A leucine sits between two cysteines in an exposed loop of our target, a greasy side chain surrounded by polar and charged neighbours. The target was a TraR/DksA family transcriptional regulator from Thiocapsa, possibly only one domain of it. The binder was a 69-residue helical miniprotein. Every structure and every effect on binding described here was calculated; none was measured.

Target: MTSDPRTYGERLQSELDALIIDIAESNDAGGTVELDQTRVGRLSRMDAMQQQAMAKNTHERYGIRRRQIEAALARIEAGTFGLCCLCREPLDSERLDSDPAVVFCADCAEAREQERGQR

Starting binder: PLSIREVFAAPALNAWLLETDDPEFQRQIRRILSDPELFRRFARAFDSSDRRALANEDRFMAFVERVLQ

Here is the predicted structure of the unmutated complex.
């Protein structure tokens, strides 16, 4: 179920296809918006700024995810899929089953989290 | 097509680009990702590095700075 790179590749390609549609729709939805300064500039100013920030964040997250998926597909083609991109040790099948685009093994991911968590 | 070095180097750069709050570090990573010569230089240096030590953000930043010089 989990050790065939082709199965992971099919999951990744399916997610990529759906994501490309989402990206295209977010670009169309992010077209020109006419804002009445009076309507936006009072009680709704914070809501408008939050909506714009959320839309931008969503678009950036789509682009980030797309790059992650494309990189994972490239690893399948290169024959390096399933290897940690820091230490090059094999990734656990549990991690790959959870997200085939995963980049780091548990040890490397834990090390990075501990450095960030010590703030 | 990406070389083996590049296949490992790009995900490491992208991970830090997504996770760091340091705007100068973000600019350095984007510079490497957008310049084919810098990216190849980074990929070669990364391939020969002690990559487990580069899980630390400060060490990765210092490594990136060395590549850019």
């Amino acid at each position: 179920m989990t050790s065939d790179p082709r199965t992971y590749g099919e999951r990744l390609q399916s997610e990529l296809d759906a994501l490309i549609i989402d990206i295209a729709e977010s670009n169309d939805a992010g077209g020109t918006v006419e804002l009445d300064q009076t309507r936006v500039g009072r009680l709704s100013r914070m809501d408008a700024m939050q909506q714009q920030a959320m839309a931008k964040n969503t678009h950036e997250r789509y682009g980030i995810r797309r790059r992650q998926i494309e990189a994972a597909l490239a690893r399948i083609e290169a024959g390096t899929f399933g290897l940690c991109c820091l230490c090059r040790e094999p990734l656990d099948s549990e991690r790959l089953d959870s997200d085939p685009a995963v980049v780091f093994c548990a040890d490397c991911a834990e090390a990075r989290e501990q450095e960030r968590g010590q703030r | 097509p990406l070389s083996i070095r590049e296949v490992f180097a790009a995900p490491a750069l992208n991970a830090w680009l997504l996770e760091t709050d340091d705007p100068e570090f973000q600019r350095q990573i984007r510079r490497i990702l957008s310049d084919p010569e810098l990216f190849r230089r980074f990929a070669r240096a990364f391939d020969s590095s002690d990559r487990r030590a580069l899980a630390n953000e400060d060490r990765f930043m210092a490594f990136v700075e060395r590549v850019l010089q």

That leucine is Leu86. In the starting model, the binder's Phe46 and Arg51 both covered it. Around it, the binder's first helix ran past the target's Arg75, Cys85, Phe104 and Arg112, with Phe8 over Thr80, Leu83, Cys85 and Arg88. On the binder's third helix, Asp47 paired with the target's Arg88. This was our first template, and each variant was compared with the template of its moment.

## Phe8Leu + Arg52Glu

This pair of changes, one on helix 1 and one on helix 4, gave a poorer predicted binder, so the template stayed. Phe8 had covered Thr80, Leu83, Cys85 and Arg88 of the target, while Arg52 had rested on Cys87. Leu8 kept the grease but lost the ring, and Glu52 reversed a charge. The new complex was not modelled firmly enough to read its contacts, so the loss could not be assigned to either change.

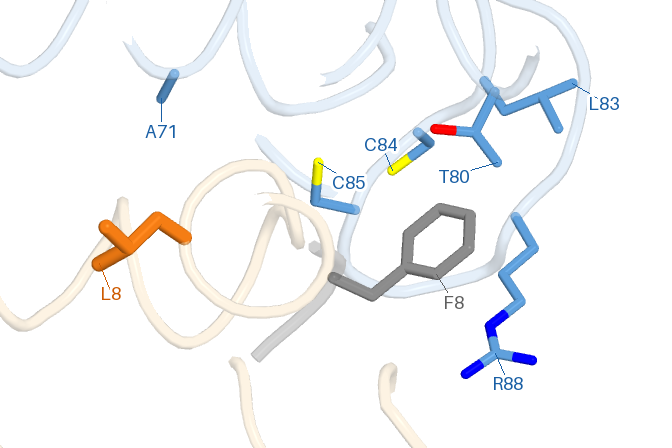
Phe8Leu on the binder, old side chain gray and new one orange, near the target's Thr80, Leu83, Cys85 and Arg88 in blue. These views use one predicted model apiece and draw its polar contacts as dashes; a bond that most other predictions lack is treated as absent in the text.

## Leu18Ile + Thr20Ser

With these two conservative changes, the variant was a better predicted binder and became the template. Position 18, on helix 1, lay against the target's Ile64 before and after, one branched aliphatic side chain replacing another. Position 20, in the loop that follows, had no steady partner on the target with either residue. The listed contacts were unchanged, so they don't explain the gain.

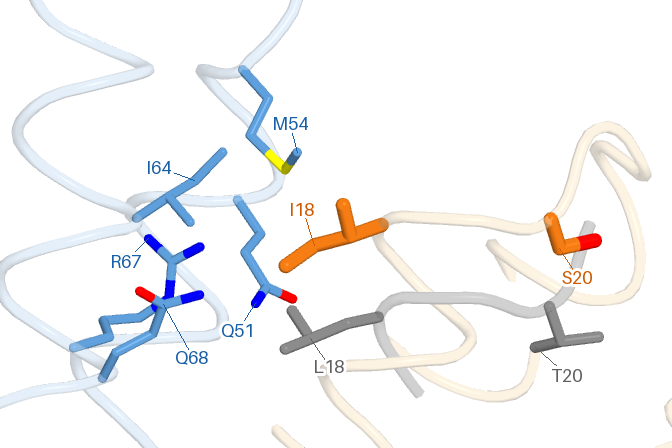
Leu18Ile and Thr20Ser on the binder, beside the target's Ile64, Arg67 and Gln68.

## Pro36Gln + Arg51Pro

Here the variant was a much poorer predicted binder, and the template stood. Pro36 had not touched the target. Arg51, on helix 4, had done a good deal: its side chain hydrogen-bonded to the backbone of Leu86 and packed on Leu86 and Arg88, despite sharing a positive charge with Arg88. Proline has no polar side chain to replace that hydrogen bond, which probably contributed, though Pro36Gln came along too.

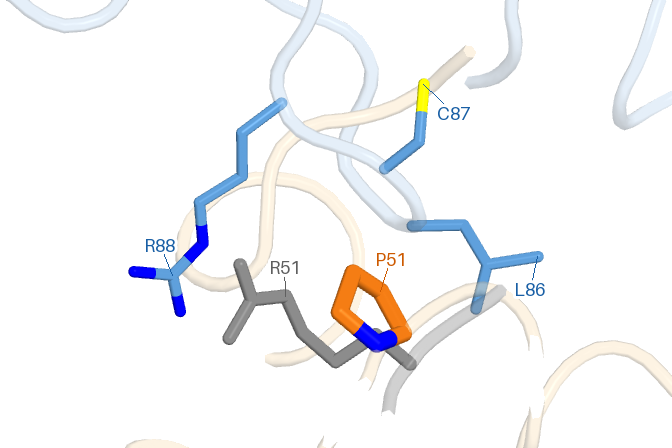
Arg51Pro on the binder, near the target's Leu86, Cys87 and Arg88.

## Leu17Met + Leu33Tyr

Again the variant was a much poorer predicted binder, and nothing was carried forward. Leu17 on helix 1 and Leu33 on helix 2 had made no steady contact with the target, and no trustworthy contacts could be read for their replacements. The interface offers no explanation. Residues away from the partner can still matter to a small protein's own fold, but this result didn't show that they did.

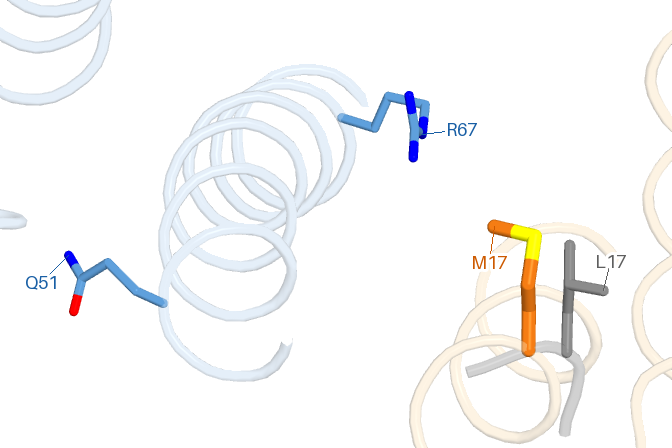
Leu17Met on the binder, with the target's Gln51 and Arg67 nearby.

## Pro1Arg + Glu19Lys + Leu33His + Asp47Glu

Taken together, these four changes made a much poorer predicted binder, and we kept the template. Two of them touched working charges: Glu19 had paired with the target's Arg112, and Asp47 with its Arg88. Glu47 kept its negative charge, but Lys19 put a positive one near Arg112, so repulsion there is a reasonable suspect. Positions 1 and 33 had no steady target contact.

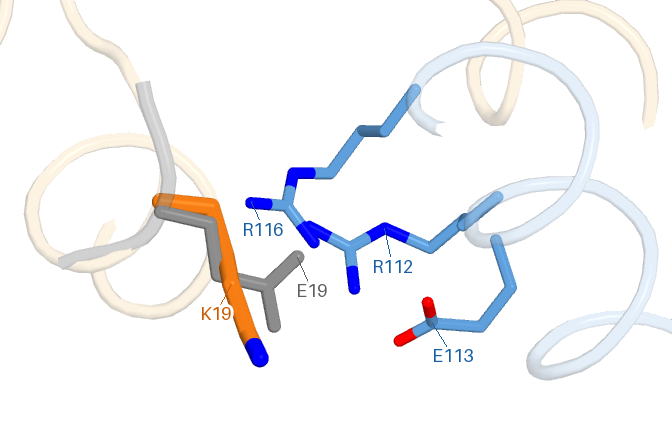
Glu19Lys on the binder, facing the target's Arg112, Glu113 and Arg116.

## Asn14Gln + Arg30Asp + Leu33Phe + Asp47Glu

This variant was also a much poorer predicted binder, leaving the template in place. Only Asp47 had a listed target contact, its salt bridge with Arg88. Glutamate has the same charge on a longer side chain, so the lost ground can't be blamed on charge at that position. Asn14, Arg30 and Leu33 had no steady partner, and the model did not settle on new contacts. The cause stayed open.

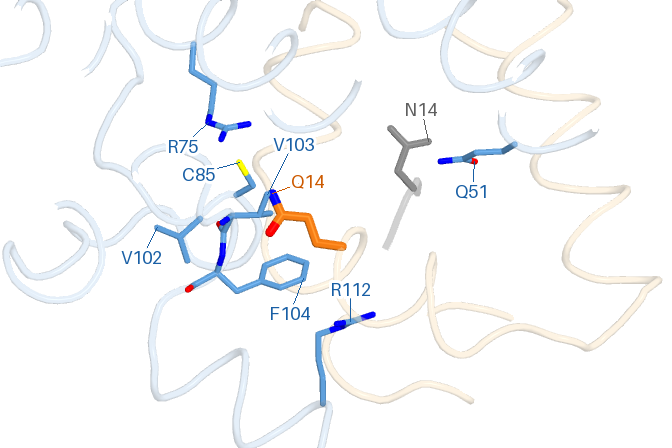
Asn14Gln on the binder, in the neighbourhood of the target's Arg75, Val103 and Phe104.

## Pro11Leu + Ala55Leu

A much poorer predicted binder resulted from these two changes, and the template was retained. Pro11, on helix 1, had packed on the target's Cys85 and Val103; Ala55, on helix 4, had packed on its Ala111. Both replacements were nonpolar, so polarity was not the problem. Leucine is far bulkier than alanine, and crowding against Ala111 is one possible reason, but the pair was never separated.

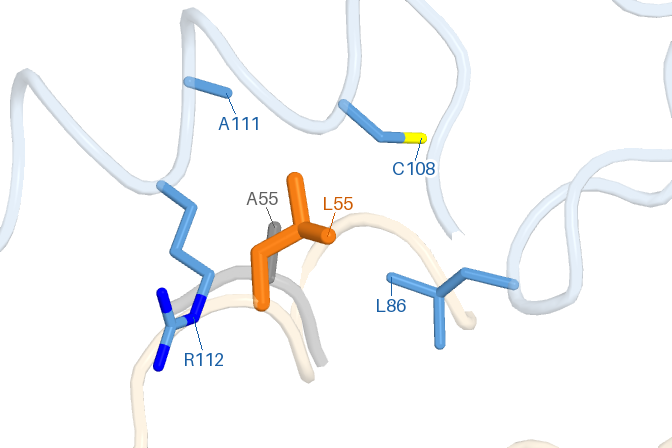
Ala55Leu on the binder, near the target's Leu86, Cys108, Ala111 and Arg112.

## Pro11Asp + Asp47Glu

This variant was a poorer predicted binder, by a plain margin rather than a large one, and the template held. Pro11 had been a nonpolar neighbour for Cys85 and Val103 of the target. Aspartate brought a charge to that patch, which probably suited it badly. Asp47Glu, at the Arg88 salt bridge, was there as well, and no dependable new contacts could be read for either position.

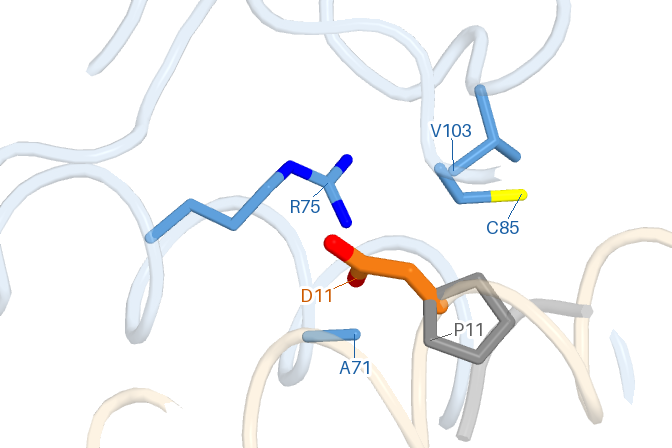
Pro11Asp on the binder, beside the target's Ala71, Arg75, Cys85 and Val103.

## Ala10Pro + Ala15Gly

Changing these two helix 1 alanines produced a much poorer predicted binder, so neither was kept. Ala10 had no steady contact with the target, but Ala15 had packed on its Phe104. Glycine lacks the methyl group that made that contact, a small but plausible loss. Proline at position 10 may also have strained the helix, and we couldn't tell the two effects apart.

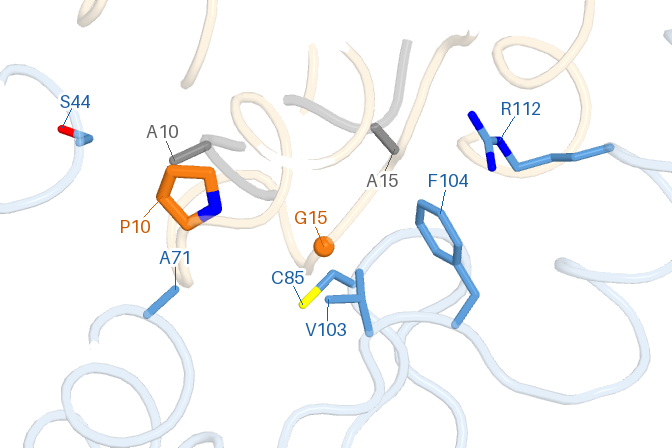
Ala15Gly and Ala10Pro on the binder, near the target's Cys85, Val103 and Phe104.

## Arg30Gln + Arg51Val

The variant with these changes was a poorer predicted binder, and the template went on unchanged. This time the contacts could be read. Val51 still packed on Leu86, but the contact with Arg88 and the hydrogen bond to Leu86's backbone were gone; valine's side chain cannot form one. Gln30 only grazed the target's Arg67. The binder shifted, bringing Pro11 onto Arg75, Ala15 onto Val103 and Ile18 onto Gln68, yet those gains did not make up the difference.

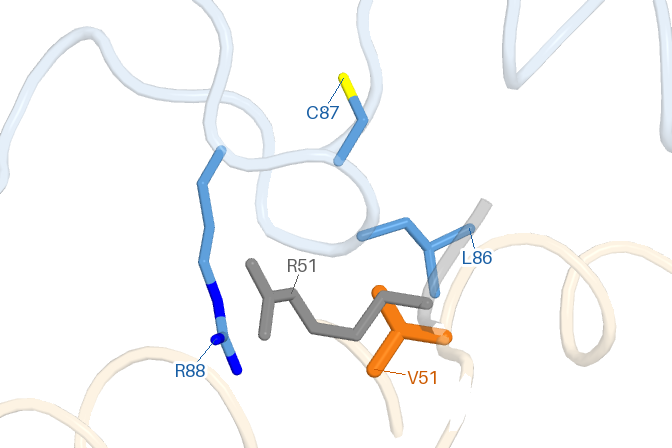
Arg51Val on the binder, at the target's Leu86, Cys87 and Arg88.

## Asn14Tyr + Arg51Glu

Once more the variant was a much poorer predicted binder, and the template survived. On charge alone, Glu51 might have seemed attractive, since it replaced an arginine that sat near the target's like-charged Arg88. But Arg51 also packed on Leu86 and hydrogen-bonded to its backbone, and losing those contacts may have cost more. Asn14 had no steady target contact, and Tyr14's effect couldn't be separated.

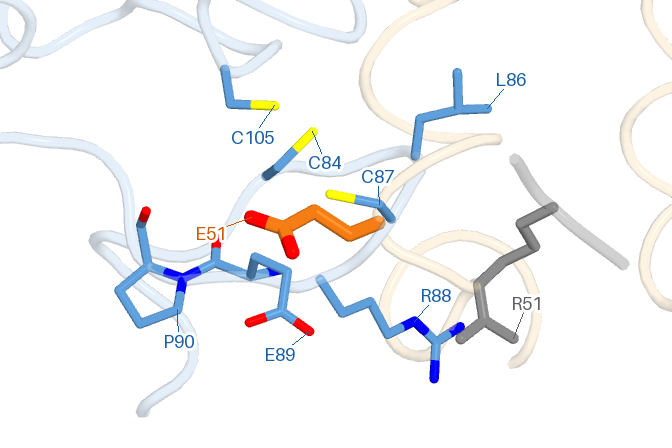
Arg51Glu on the binder, among the target's Leu86, Cys87, Arg88 and Glu89.

## Glu19Tyr + Arg30Asn

These changes yielded a much poorer predicted binder, and the template was untouched. Glu19 had formed a salt bridge with the target's Arg112. Tyrosine is neutral, so it could not keep that pairing, a likely part of the loss. Arg30, on helix 2, had no steady target contact, and the variant's own placement was too uncertain to say more.

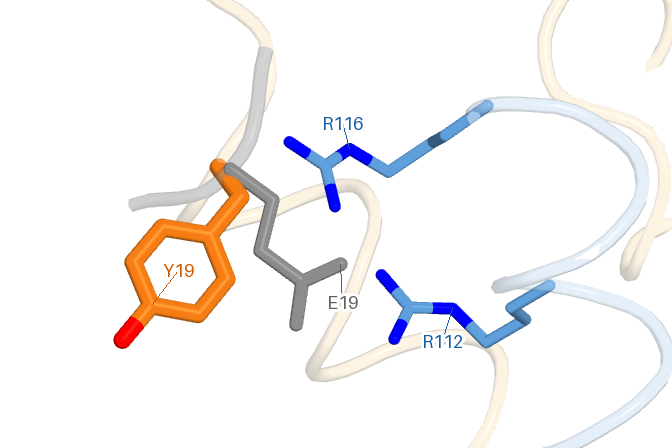
Glu19Tyr on the binder, facing the target's Arg112 and Arg116.

## Val7Ile + Arg30Glu + Leu33Lys + Asp47Glu

The outcome for these four was a much poorer predicted binder, and none was adopted. Val7, near the start of helix 1, had packed on the target's Arg75 and Ala78, and isoleucine is only slightly larger. Asp47 had paired with Arg88, and glutamate kept the charge. The other two positions had no steady target contact. With four changes and no clear new contacts, the cause could not be found.

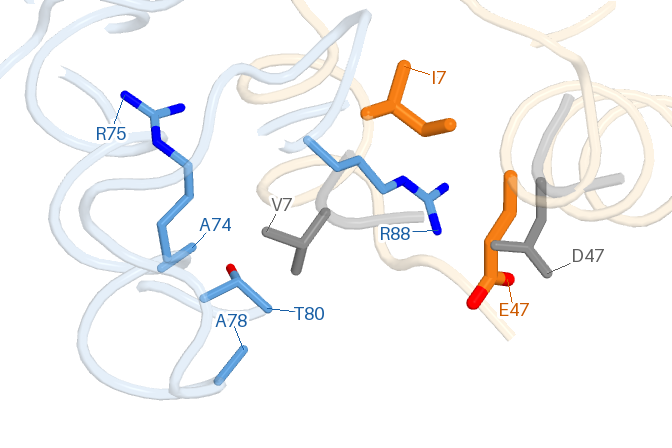
Val7Ile and Asp47Glu on the binder, near the target's Arg75, Ala78, Thr80 and Arg88.

## Ala12Lys + Phe46Trp + Arg51Trp + Ala55His

Together these changes gave a much poorer predicted binder, and we stayed with the template. Ala12 had just brushed Phe104 of the target, Phe46 had packed on Leu86, Arg51 had held Leu86 and neighboured Arg88, and Ala55 had packed on Ala111. Every replacement for an alanine or phenylalanine was larger, so crowding is a fair guess. The model gave no clear picture of how the new side chains sat.

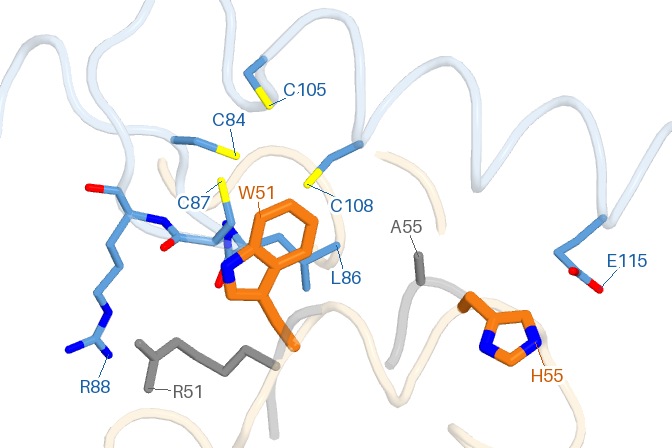
Arg51Trp and Ala55His on the binder, near the target's Leu86, Arg88, Cys108 and Glu115.

## Phe8Lys + Leu33Lys + Asn56Lys + Asp58Ser

This variant was a much better predicted binder and became the new template. Lys8 gave up most of Phe8's packing and only skimmed Thr80 and Arg88. At the other end of the site, Lys56 still packed on the target's Glu115 but no longer hydrogen-bonded to it, while Ser58 hydrogen-bonded to Glu115 through both its side chain and its backbone. Removing Asp58's negative charge near Glu115 probably helped.

The binder also shifted: Pro11 traded Val103 for Arg75, Ala15 reached Val103, Trp16 reached Phe104, and Val7 let go of Arg75 and Ala78. Lys33 touched nothing on the target. The four changes arrived together, so none earned the credit alone.

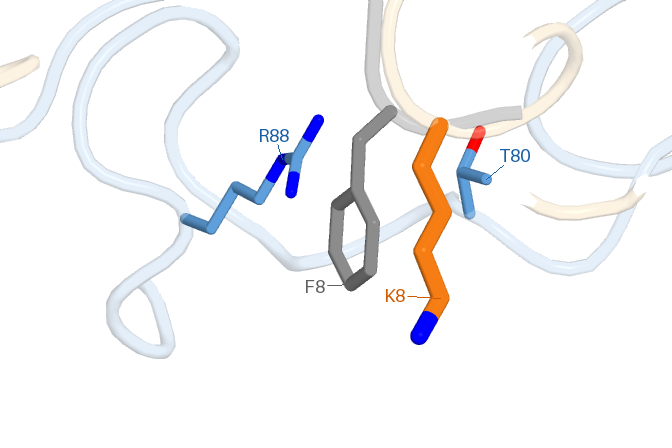
Phe8Lys on the binder, near the target's Thr80 and Arg88.

## Lys8Glu + Asp21Tyr

Compared with the new template, this variant was a much poorer predicted binder, so Lys8 and Asp21 remained. The contacts pointed the other way. Glu8 packed on Arg88 and formed a salt bridge with it, Ala12 gained a backbone hydrogen bond with Cys85, and Glu19 reached Gln68 and Val103. Position 21 touched nothing on the target before or after. The listed contacts don't explain this loss, a reminder that an added salt bridge is no guarantee.

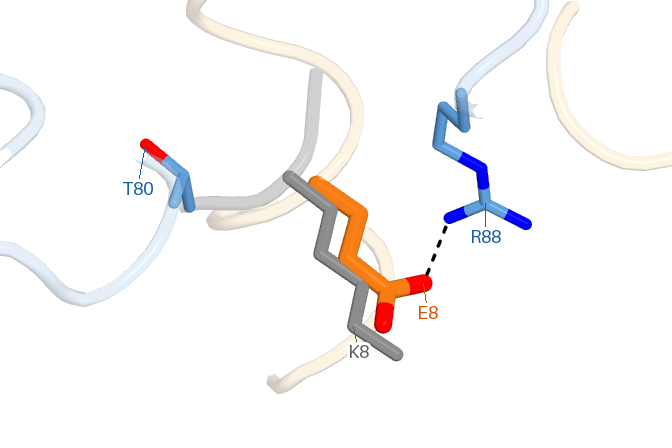
Lys8Glu on the binder, at the target's Thr80 and Arg88.

## Pro11Lys + Ile18Trp

This pair made a much poorer predicted binder, and the template carried on. Pro11 had packed on the target's Arg75 and Cys85, and Ile18 on its Arg67 and Gln68. Tryptophan is much larger than isoleucine, so it may not have fitted the same space. Lys11 was changed at the same time, and no reliable contacts emerged for either residue.

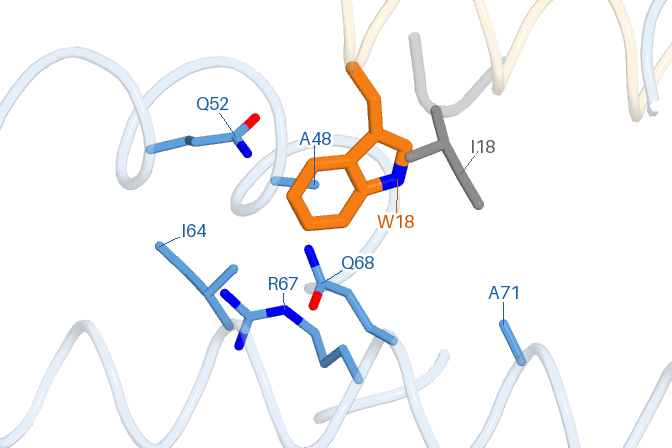
Ile18Trp on the binder, near the target's Ile64, Arg67, Gln68 and Ala71.

## Leu2Pro + Trp16Met

With these changes the variant was a better predicted binder, and it replaced the template. Trp16, on helix 1, had packed on Leu86, Phe104 and Arg112; Met16 kept only Leu86. Position 2 had no steady target contact either way. Glu19 exchanged its salt bridge with Arg112 for a hydrogen bond to Gln68, Ala15 added Cys85, and Lys56 let go of Glu115. Meanwhile Glu57 paired with Arg112, an attraction between opposite charges that may have offset the smaller side chain at 16.

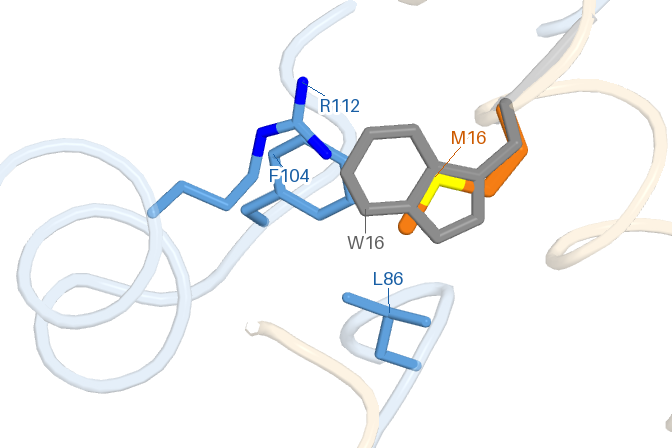
Trp16Met on the binder, near the target's Leu86, Phe104 and Arg112.

## Where the design ended

That last template was the best design overall, a much better predicted binder than the starting one.

Final binder: PPSIREVKAAPALNAMLIESDDPEFQRQIRRIKSDPELFRRFARAFDSSDRRALAKESRFMAFVERVLQ

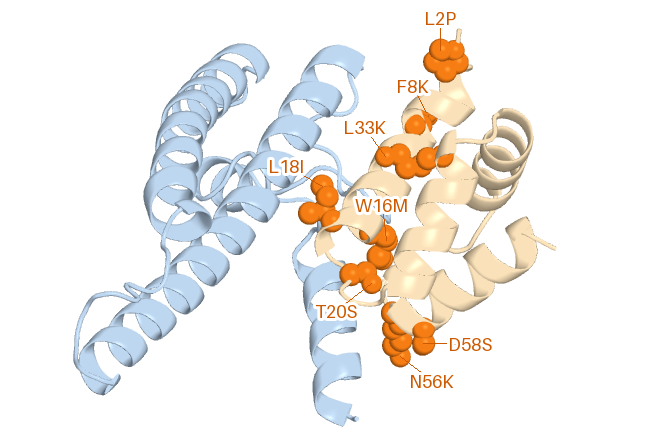
The whole final complex, target pale blue and binder pale orange, with the side chains that differ from the start shown as orange spheres.

## What this target wants from a binder

The predictions favored nonpolar cover for Leu86. In the final model, Met16, Phe46, Arg51 and Phe60 all packed on it. Arg51 also lay against Arg88, and all four replacements tried there (proline, valine, glutamate and tryptophan) came in poorer variants, though always with other changes.

Along helix 1, small or compact nonpolar residues were favored: Pro11 on Arg75 and Cys85, Ala15 on Cys85, Val103 and Phe104, and Ile18 on Arg67 and Gln68. Leucine, aspartate and lysine at 11, glycine at 15 and tryptophan at 18 all appeared in poorer variants. On helix 4, Ala55 sat on Cys108, and the larger leucine and histidine fared no better.

Charge needed placing with care. The final model paired Asp47 with Arg88, Arg52 with Asp107 and Glu57 with Arg112, while Glu19 hydrogen-bonded to Gln68. Lysine or tyrosine at 19 and glutamate at 52 belonged to poorer variants. Asp47Glu did too, every time, but never alone, so it remains unjudged. Near Glu115, the predictions favored Ser58 over aspartate, within a group of four changes.

Position 8 calls for the most caution. Lysine there came with a large predicted gain and glutamate with a large loss, despite glutamate's salt bridge to Arg88. The predictions therefore favor keeping Lys8, covering Leu86, keeping helix 1 compact, and not trusting an extra contact as proof of a better binder.